The target is a rhodanese domain-containing protein from a Porticoccaceae bacterium.

Target sequence: MDYLNLENLKLLSSHLKIIDLRHPNEASSLRINQKNIEVLSIPYYLLKTNLSNLNKETHYALYCKDGIMSRLQAGILKDKGFTKISVIRDLSEQT

Starting nanobody, numbered sequentially along its chain: QVKLEESGGGLVQAGRSLRLSCAASEHTFSDYWMGWFRQAPGKERESVAVIDPSGSKPSYADSVKGRFTISRDNAKKTLYLQMNSLKPEDTAVYYCAAFKLEYLVISSWGQGTQVTVSS

Structure prediction before any mutation:
């Protein structure tokens, strides 16, 4: 399975944005916030209170460490009318 | 699964142009984002350009902006890369790829076409 990695996602910067669902301490990590792609740091427990700041026409790719919270939050966003949602696999893991 | 076949590679002098084509064998071509990737000897495969299903929103790596143009013809199920002002550092095997944003997974790769730019 050849997943698009974060470096490839840079070319999609005008077409999608990343929501980093990790706790702020982890979200300060180097893996997401260093490129030309817009990354929104919204911990999973604050996502519901931030829905009014999100655009339903924008494609959002959700990131967390193991993908479990990203899948759960993707379902919640879809229930709220966000139809353009993806889940990013943890690309730091090379197995 | 979309089968993809690249063509148009070759040996060319720096400053010249090449046009790569990628023919798809499947009717769902227009459902896919398409991209060109390249792999130079000893390097990892890197993205060069991507284009949305409609063909209206191309995006480029910084190293090729202003020189390369990605386009697609959905009626012919063909993806193109016009490469102008070629440089020796553009030497690589070029691959076309199809993917959907919903999955962030490359659905298909072509076999690759060699582009060699001599100085």
């Amino acid at each position: 399975m050849d997943y698009l990695n974060l470096e490839n996602l840079k070319l999609l910067s005008s077409h999608l944005k990343i929501i980093d669902l990790r706790h702020p301490n982890e979200a300060s990590s180097l893996r997401i916030n260093q490129k030309n792609i817009e990354v929104l740091s919204i911990p999973y427990y604050l996502l519901k209170t931030n829905l009014s700041n999100l655009n339903k026409e924008t494609h959002y790719a959700l990131y967390c460490k193991d993908g479990i919270m990203s899948r759960l939050q993707a379902g919640i966003l879809k229930d709220k009318g966000f139809t353009k949602i993806s889940v990013i696999r943890d690309l730091s893991e090379q197995t | 699964q979309v089968k993809l076949e690249e063509s148009g590679g070759g040996l060319v002098q720096a400053g010249r142009s090449l046009r790569l084509s990628c023919a798809a064998s499947e009717h769902t071509f227009s459902d896919y984002w398409m991209g060109w990737f390249r792999q130079a000897p000893g390097k990892e495969r890197e993205s060069v350009a991507v284009i949305d299903p409609s063909g209206s929103k191309p995006s480029y790596a910084d190293s090729v902006k202003g020189r390369f143009t990605i386009s697609r013809d959905n009626a012919k199920k063909t993806l193109y890369l016009q490469m102008n002002s070629l440089k020796p550092e553009d030497t690589a095997v070029y691959y076309c790829a199809a993917f959907k944003l919903e999955y962030l997974v490359i659905s298909s790769w072509g076999q690759g076409t060699q582009v060699t730019v001599s100085s």

Every structure and binding effect here is a prediction from computer-built interfaces, and none is a measurement.

Does the nanobody bind better with valine 50 to aspartate, in CDR2? The starting design has no reliable position on the target, so Val50 has no known partners.

Prediction: No, worse. The new design is also unplaced, so no contact explains the drop. Trading a nonpolar side chain for a charge may be costly if this spot has to be buried. The starting design remains the current lead.

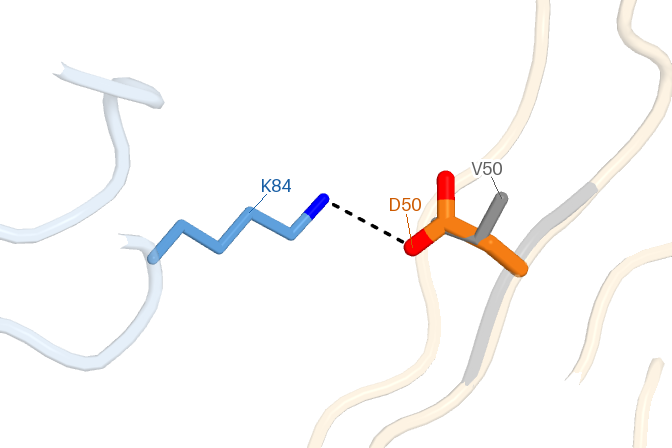
Valine 50 to aspartate near target Lys84, with the old binder laid onto the new pose; in close-ups the old side chain is gray, the new one orange and the target's residues blue. Throughout, dashed lines are the polar contacts of just the one model drawn; the text counts only contacts that most of the models share.

Can you determine whether binding rises after serine 59 to tyrosine? This CDR2 serine also has no established contacts.

Prediction: No, it falls. The model still cannot place the binder with confidence. Tyrosine keeps a hydroxyl but carries it on a large ring, so bulk is a possible cause.

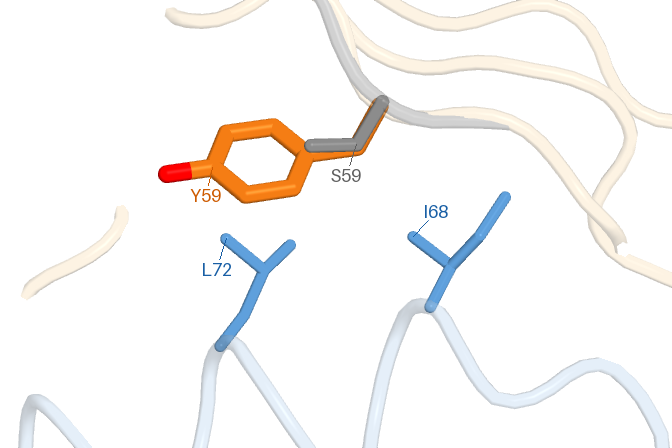
Serine 59 to tyrosine near target Ile68 and Leu72, with the old binder laid onto the new pose.

What would you expect serine 59 to aspartate to do to binding, if anything? The serine's partners are still unknown.

Prediction: Probably weaken it. No dependable arrangement emerges. Aspartate is far smaller than tyrosine, but it is charged and still larger than serine, and either property could count against it.

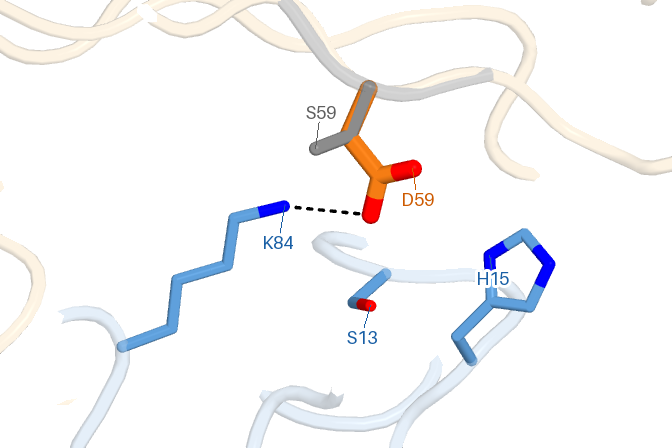
Serine 59 to aspartate near target Ser13, His15 and Lys84, with the old binder laid onto the new pose.

Real talk, is changing that same unplaced serine 59 to threonine bad news for binding?

Prediction: Yes, binding suffers, and the placement stays uncertain. Threonine keeps the hydroxyl and adds only a methyl group, which suggests that even a little extra bulk is unwelcome here.

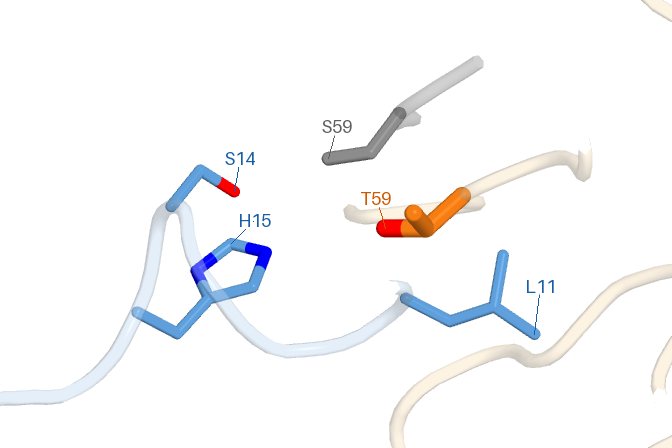
Serine 59 to threonine, with target Leu11, Ser14 and His15.

Does the nanobody bind better with isoleucine 106 to glycine? Ile106 lies in CDR3 and cannot yet be paired with any target residue.

Prediction: No, worse. There are no trustworthy contacts to compare. Glycine removes a hydrophobic side chain and loosens the backbone, and either might hurt the loop.

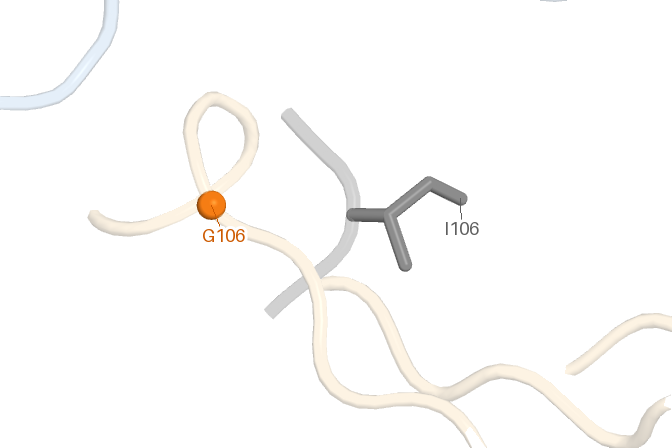
Isoleucine 106 to glycine, with the old binder laid onto the new pose and no target residue close enough to draw.

Can you determine whether binding rises after leucine 104 to isoleucine? This CDR3 leucine has no settled contacts either.

Prediction: No, it falls, and the binder's position remains unresolved. The two side chains match in size and are similarly hydrophobic, so isoleucine's branch next to the backbone may be the problem.

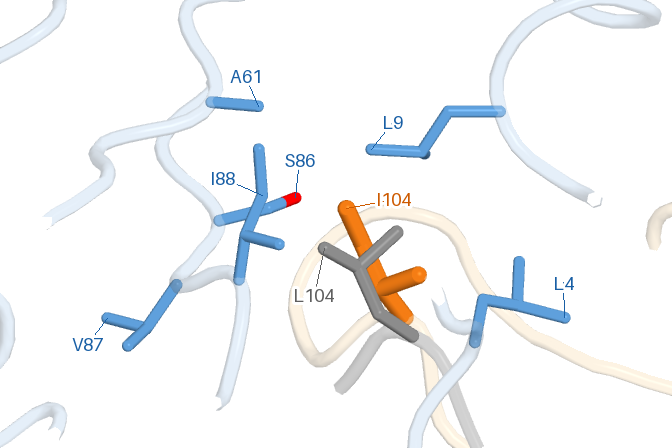
Leucine 104 to isoleucine, with target Leu4, Leu9, Ala61, Ser86, Val87 and Ile88.

What would you expect tyrosine 103 to glutamate to do to binding? Tyr103 is in CDR3 of the starting design, with no identifiable partners.

Prediction: Probably strengthen it. The binder now takes up a definite position, with Glu103 only grazing the target's Ser86 and Val87. So faint a contact does not explain the gain, though shedding the ring may help the loop settle. This design becomes the current lead, and Glu103 carries forward.

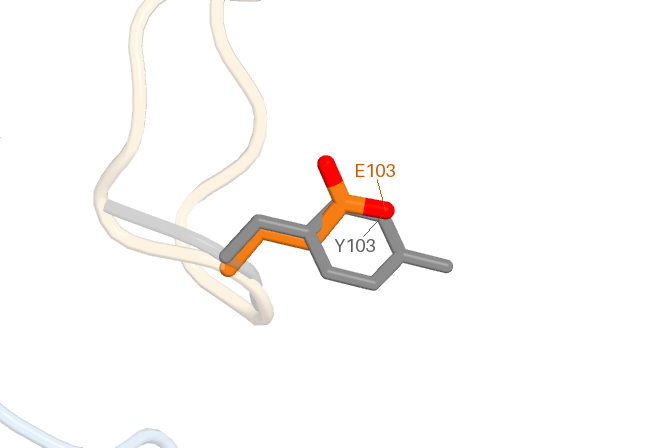
Tyrosine 103 to glutamate, with no target residue close enough to draw.

Real talk, is tryptophan 33 to phenylalanine bad news for binding? In the current lead, this CDR1 tryptophan rests against the target's Leu12 and His15.

Prediction: No, good news: binding rises sharply. Phe33 keeps both partners, and the binder's Asp52 now meets target His15 too. The smaller ring probably preserves the hydrophobic contact while letting CDR2 draw closer. The current lead now carries both Phe33 and Glu103.

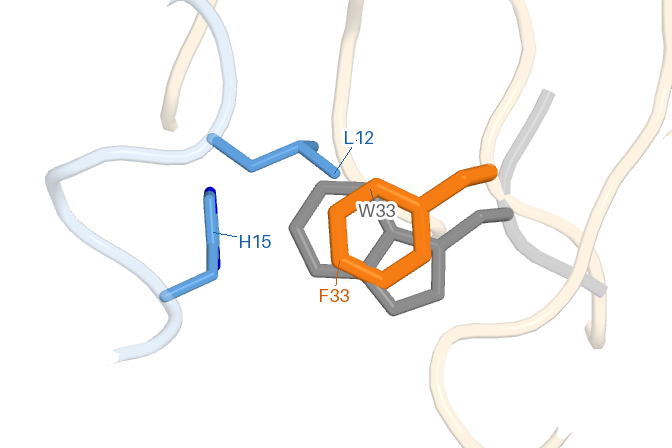
Tryptophan 33 to phenylalanine, with target Leu12 and His15.

Does the nanobody bind better with leucine 101 to phenylalanine? Leu101, in CDR3, presses against the target's Leu12 and His59, and its backbone hydrogen-bonds to His59 and Ser86.

Prediction: No, far worse. The binder loses its well-defined position. A rigid ring may not fit the space that leucine fills, and a shifted loop would strain those backbone bonds.

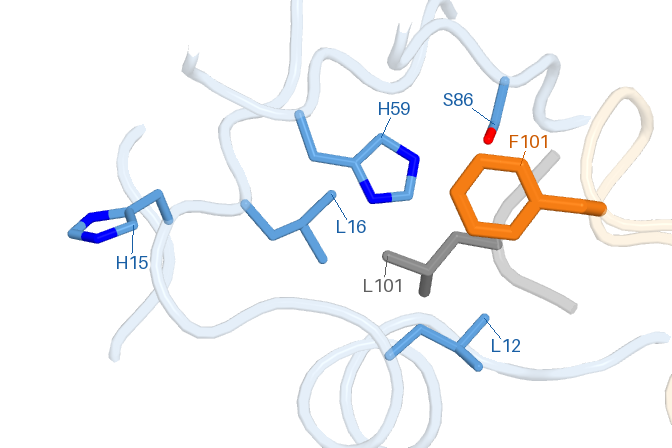
Leucine 101 to phenylalanine, with target Leu12, His15, Leu16, His59 and Ser86.

Can you determine whether binding rises after serine 59 to leucine? In the current lead, Ser59 lies against the target's helical Leu11 and hydrogen-bonds to its backbone.

Prediction: No, it falls steeply, and the complex becomes uncertain. Although leucine would seem a natural partner for another leucine, it cannot make serine's hydrogen bond and probably needs too much room.

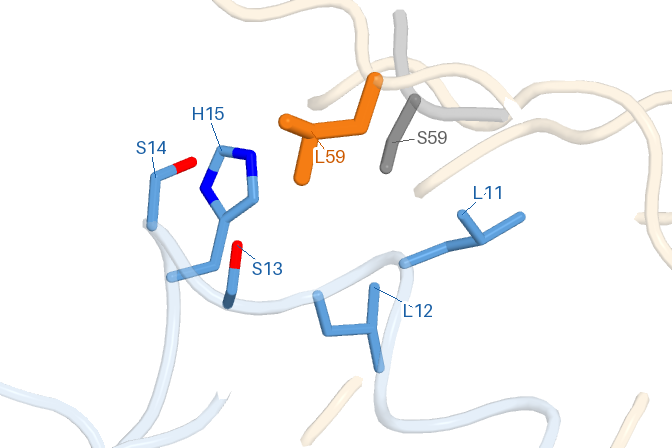
Serine 59 to leucine, with target residues Leu11 through His15.

What would you expect isoleucine 106 to glutamate to do to binding? Ile106 touches the target's Asp2 and Leu4 and shares a backbone-to-backbone hydrogen bond with Asp2.

Prediction: Probably weaken it greatly. The model no longer settles on a placement. Glutamate could be repelled by Asp2 and, like glycine earlier, it takes away the hydrophobic surface that likely suits Leu4.

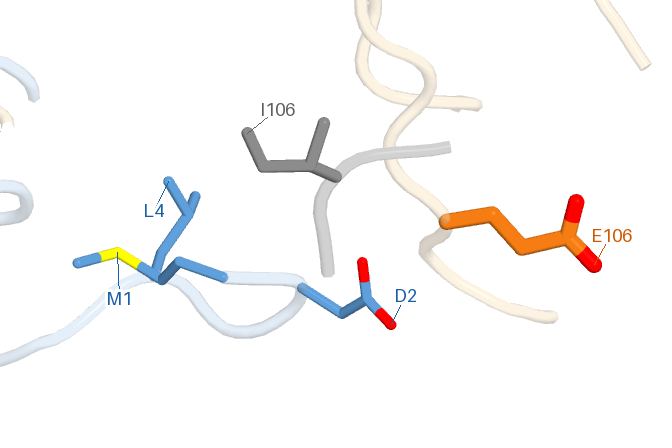
Isoleucine 106 to glutamate near target Met1, Asp2 and Leu4, with the variant laid onto the earlier design's pose.

Real talk, is aspartate 52 to asparagine bad news for binding? Asp52, in CDR2, sits against the target's His15.

Prediction: Yes, binding suffers badly, and the arrangement turns unreliable. Asparagine has nearly the same shape, so the carboxylate seems to matter. It might favor the histidine or steady CDR2, but simple contact with His15 does not explain so large a loss.

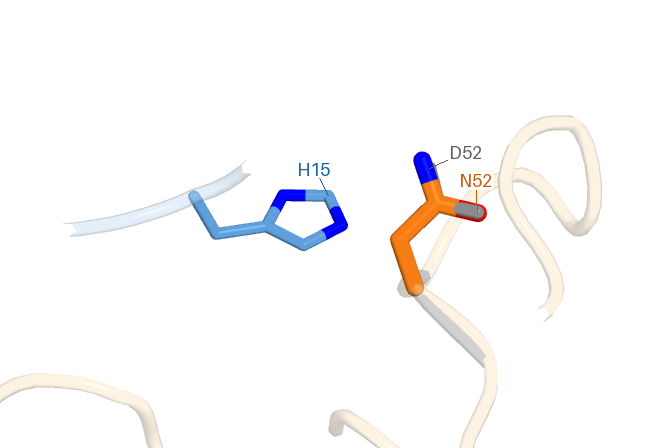
Aspartate 52 to asparagine near target His15, with the variant laid onto the earlier design's pose.

Does the nanobody bind better with serine 59 to methionine? The current lead still has Ser59 touching target Leu11 and bonding to its backbone.

Prediction: No, far worse, with no dependable position left. Methionine is flexible, but that apparently cannot make up for its length and the missing hydroxyl.

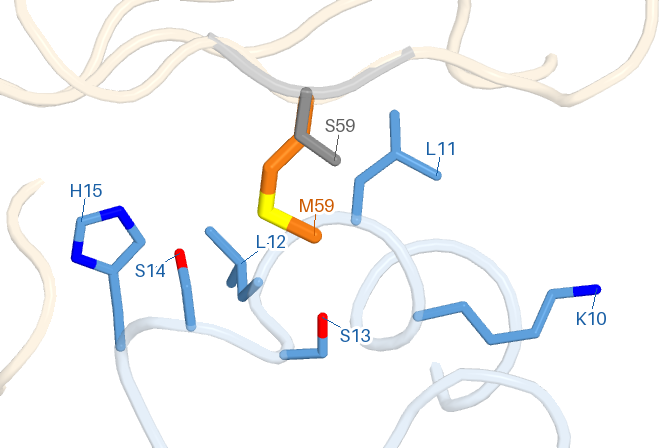
Serine 59 to methionine near target residues Lys10 through His15, with the variant laid onto the earlier design's pose.

Can you determine whether binding rises after leucine 104 to phenylalanine? Leu104 nestles among the target's Leu4, Leu9, Ser86 and Ile88, and its backbone hydrogen-bonds to that of Leu4.

Prediction: No, it falls a long way, and the binder's placement becomes doubtful. Since isoleucine also lost ground here, this largely hydrophobic pocket appears to select for leucine's particular shape.

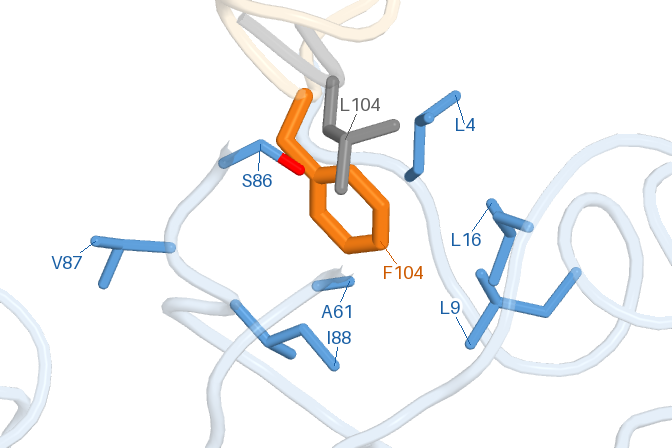
Leucine 104 to phenylalanine, with target Leu4, Leu9, Leu16, Ala61, Ser86, Val87 and Ile88.

What would you expect glutamate 103 to leucine to do to binding? Glu103 just brushes Ser86 and Val87 on a strand of the target.

Prediction: Probably nothing. Leu103 makes the same glancing contacts. A charged and a nonpolar side chain fare about equally, which suggests that the earlier gain owed more to losing tyrosine than to adding a charge. The current lead keeps Glu103.

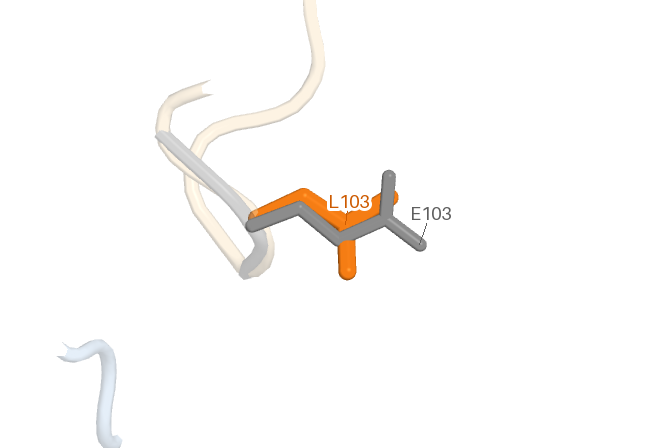
Glutamate 103 to leucine, with no target residue close enough to draw.

Real talk, is leucine 101 to asparagine bad news for binding? Leu101 contacts the target's Leu12 and His59, with backbone hydrogen bonds to His59 and Ser86.

Prediction: Yes, binding suffers severely, and the fit is no longer well defined. Asparagine branches much like leucine but is polar. Together with the phenylalanine result, this implies that the site needs both nonpolar character and a suitable size.

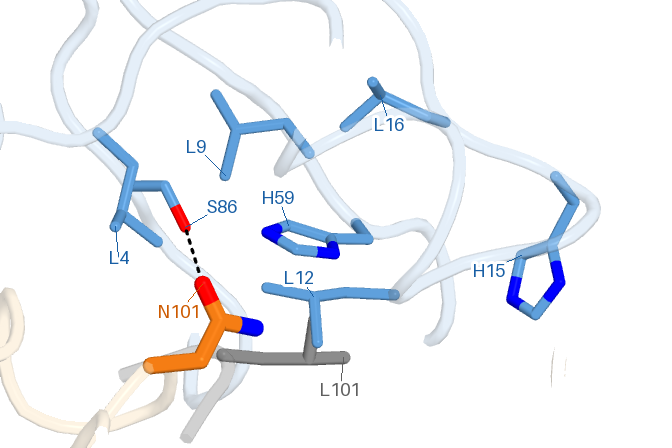
Leucine 101 to asparagine, with target Leu4, Leu9, Leu12, His15, Leu16, His59 and Ser86.

Does the nanobody bind better with serine 59 to tryptophan? The serine sits within hydrogen-bonding reach of the target's Leu11 backbone and touches that residue.

Prediction: No, far worse. The model cannot seat this design reliably. Every replacement tried here is larger than serine and loses ground, with or without a hydroxyl, so tight space is the simplest shared explanation.

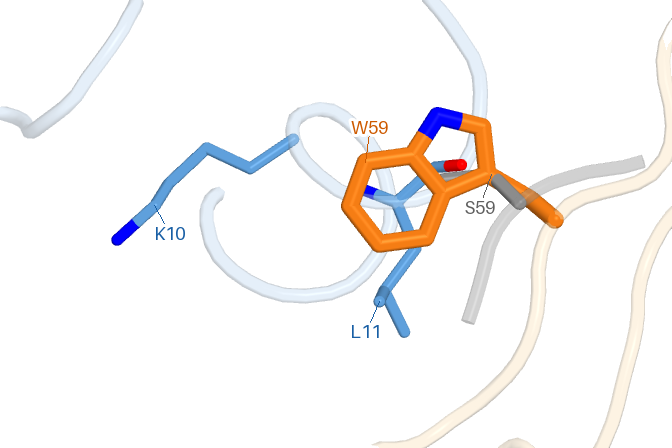
Serine 59 to tryptophan, with target Lys10 and Leu11.

Can you determine whether binding rises after valine 50 to phenylalanine? In the current lead, Val50 touches only Leu11 of the target.

Prediction: Yes, it rises. Phe50 spreads across Asn8, Leu11 and Leu12 on the target's helix. Elsewhere, the binder's framework Asp62 gains a salt bridge with target Lys35, while its Leu104 loses touch with target Leu9. The ring likely covers hydrophobic surface that valine cannot reach, which also fits aspartate's poor showing here. This design becomes the current lead.

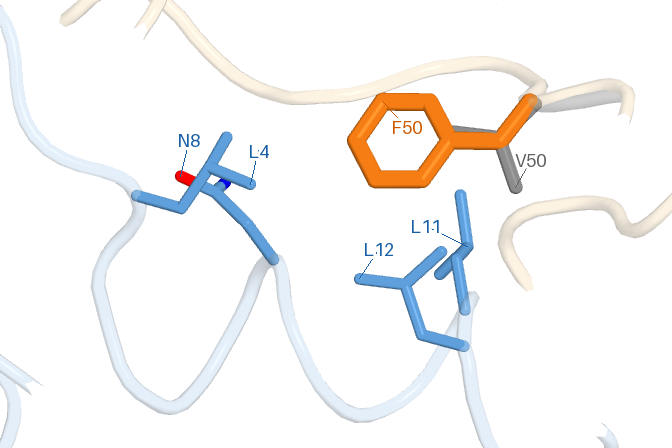
Valine 50 to phenylalanine, with target Leu4, Asn8, Leu11 and Leu12.

The best design overall combines tyrosine 103 to glutamate, tryptophan 33 to phenylalanine and valine 50 to phenylalanine. It has a confidently modelled interface and is predicted to bind far better than the start.

Final sequence: QVKLEESGGGLVQAGRSLRLSCAASEHTFSDYFMGWFRQAPGKERESVAFIDPSGSKPSYADSVKGRFTISRDNAKKTLYLQMNSLKPEDTAVYYCAAFKLEELVISSWGQGTQVTVSS

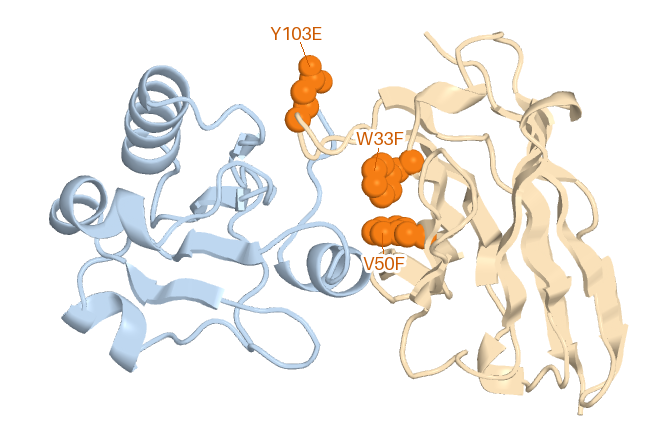
The whole final complex, with the target pale blue, the binder pale orange and the side chains that differ from the start as orange spheres.

On the target's helix, the predictions favor nonpolar cover for Leu11 and Leu12, supplied by the binder's Phe33, Phe50, Phe99 and Leu101. Phenylalanine is preferred to tryptophan at position 33 and to valine at 50. Beside that patch, they favor a small serine at 59, bonded to the backbone of target Leu11, and an aspartate at 52 against target His15.

Along the target's N-terminal stretch and around its Ser86, they favor a CDR3 that combines backbone hydrogen bonds with closely fitted aliphatic side chains: leucine at 101 and 104, and isoleucine at 106. Position 103 is peripheral and accepts glutamate or leucine. Further modelled contacts, never tested by changing the residues themselves, join binder Ser47 to target Asn8, Lys57 to His15, Asp62 to Lys35, Val105 to Met1 and Tyr3, and Trp109 to Asp2.

In the binder, the predictions argue against anything larger than serine at 59, phenylalanine at 101 or 104, isoleucine at 104, asparagine at 52 or 101, aspartate at 50, tyrosine at 103, and glycine or glutamate at 106.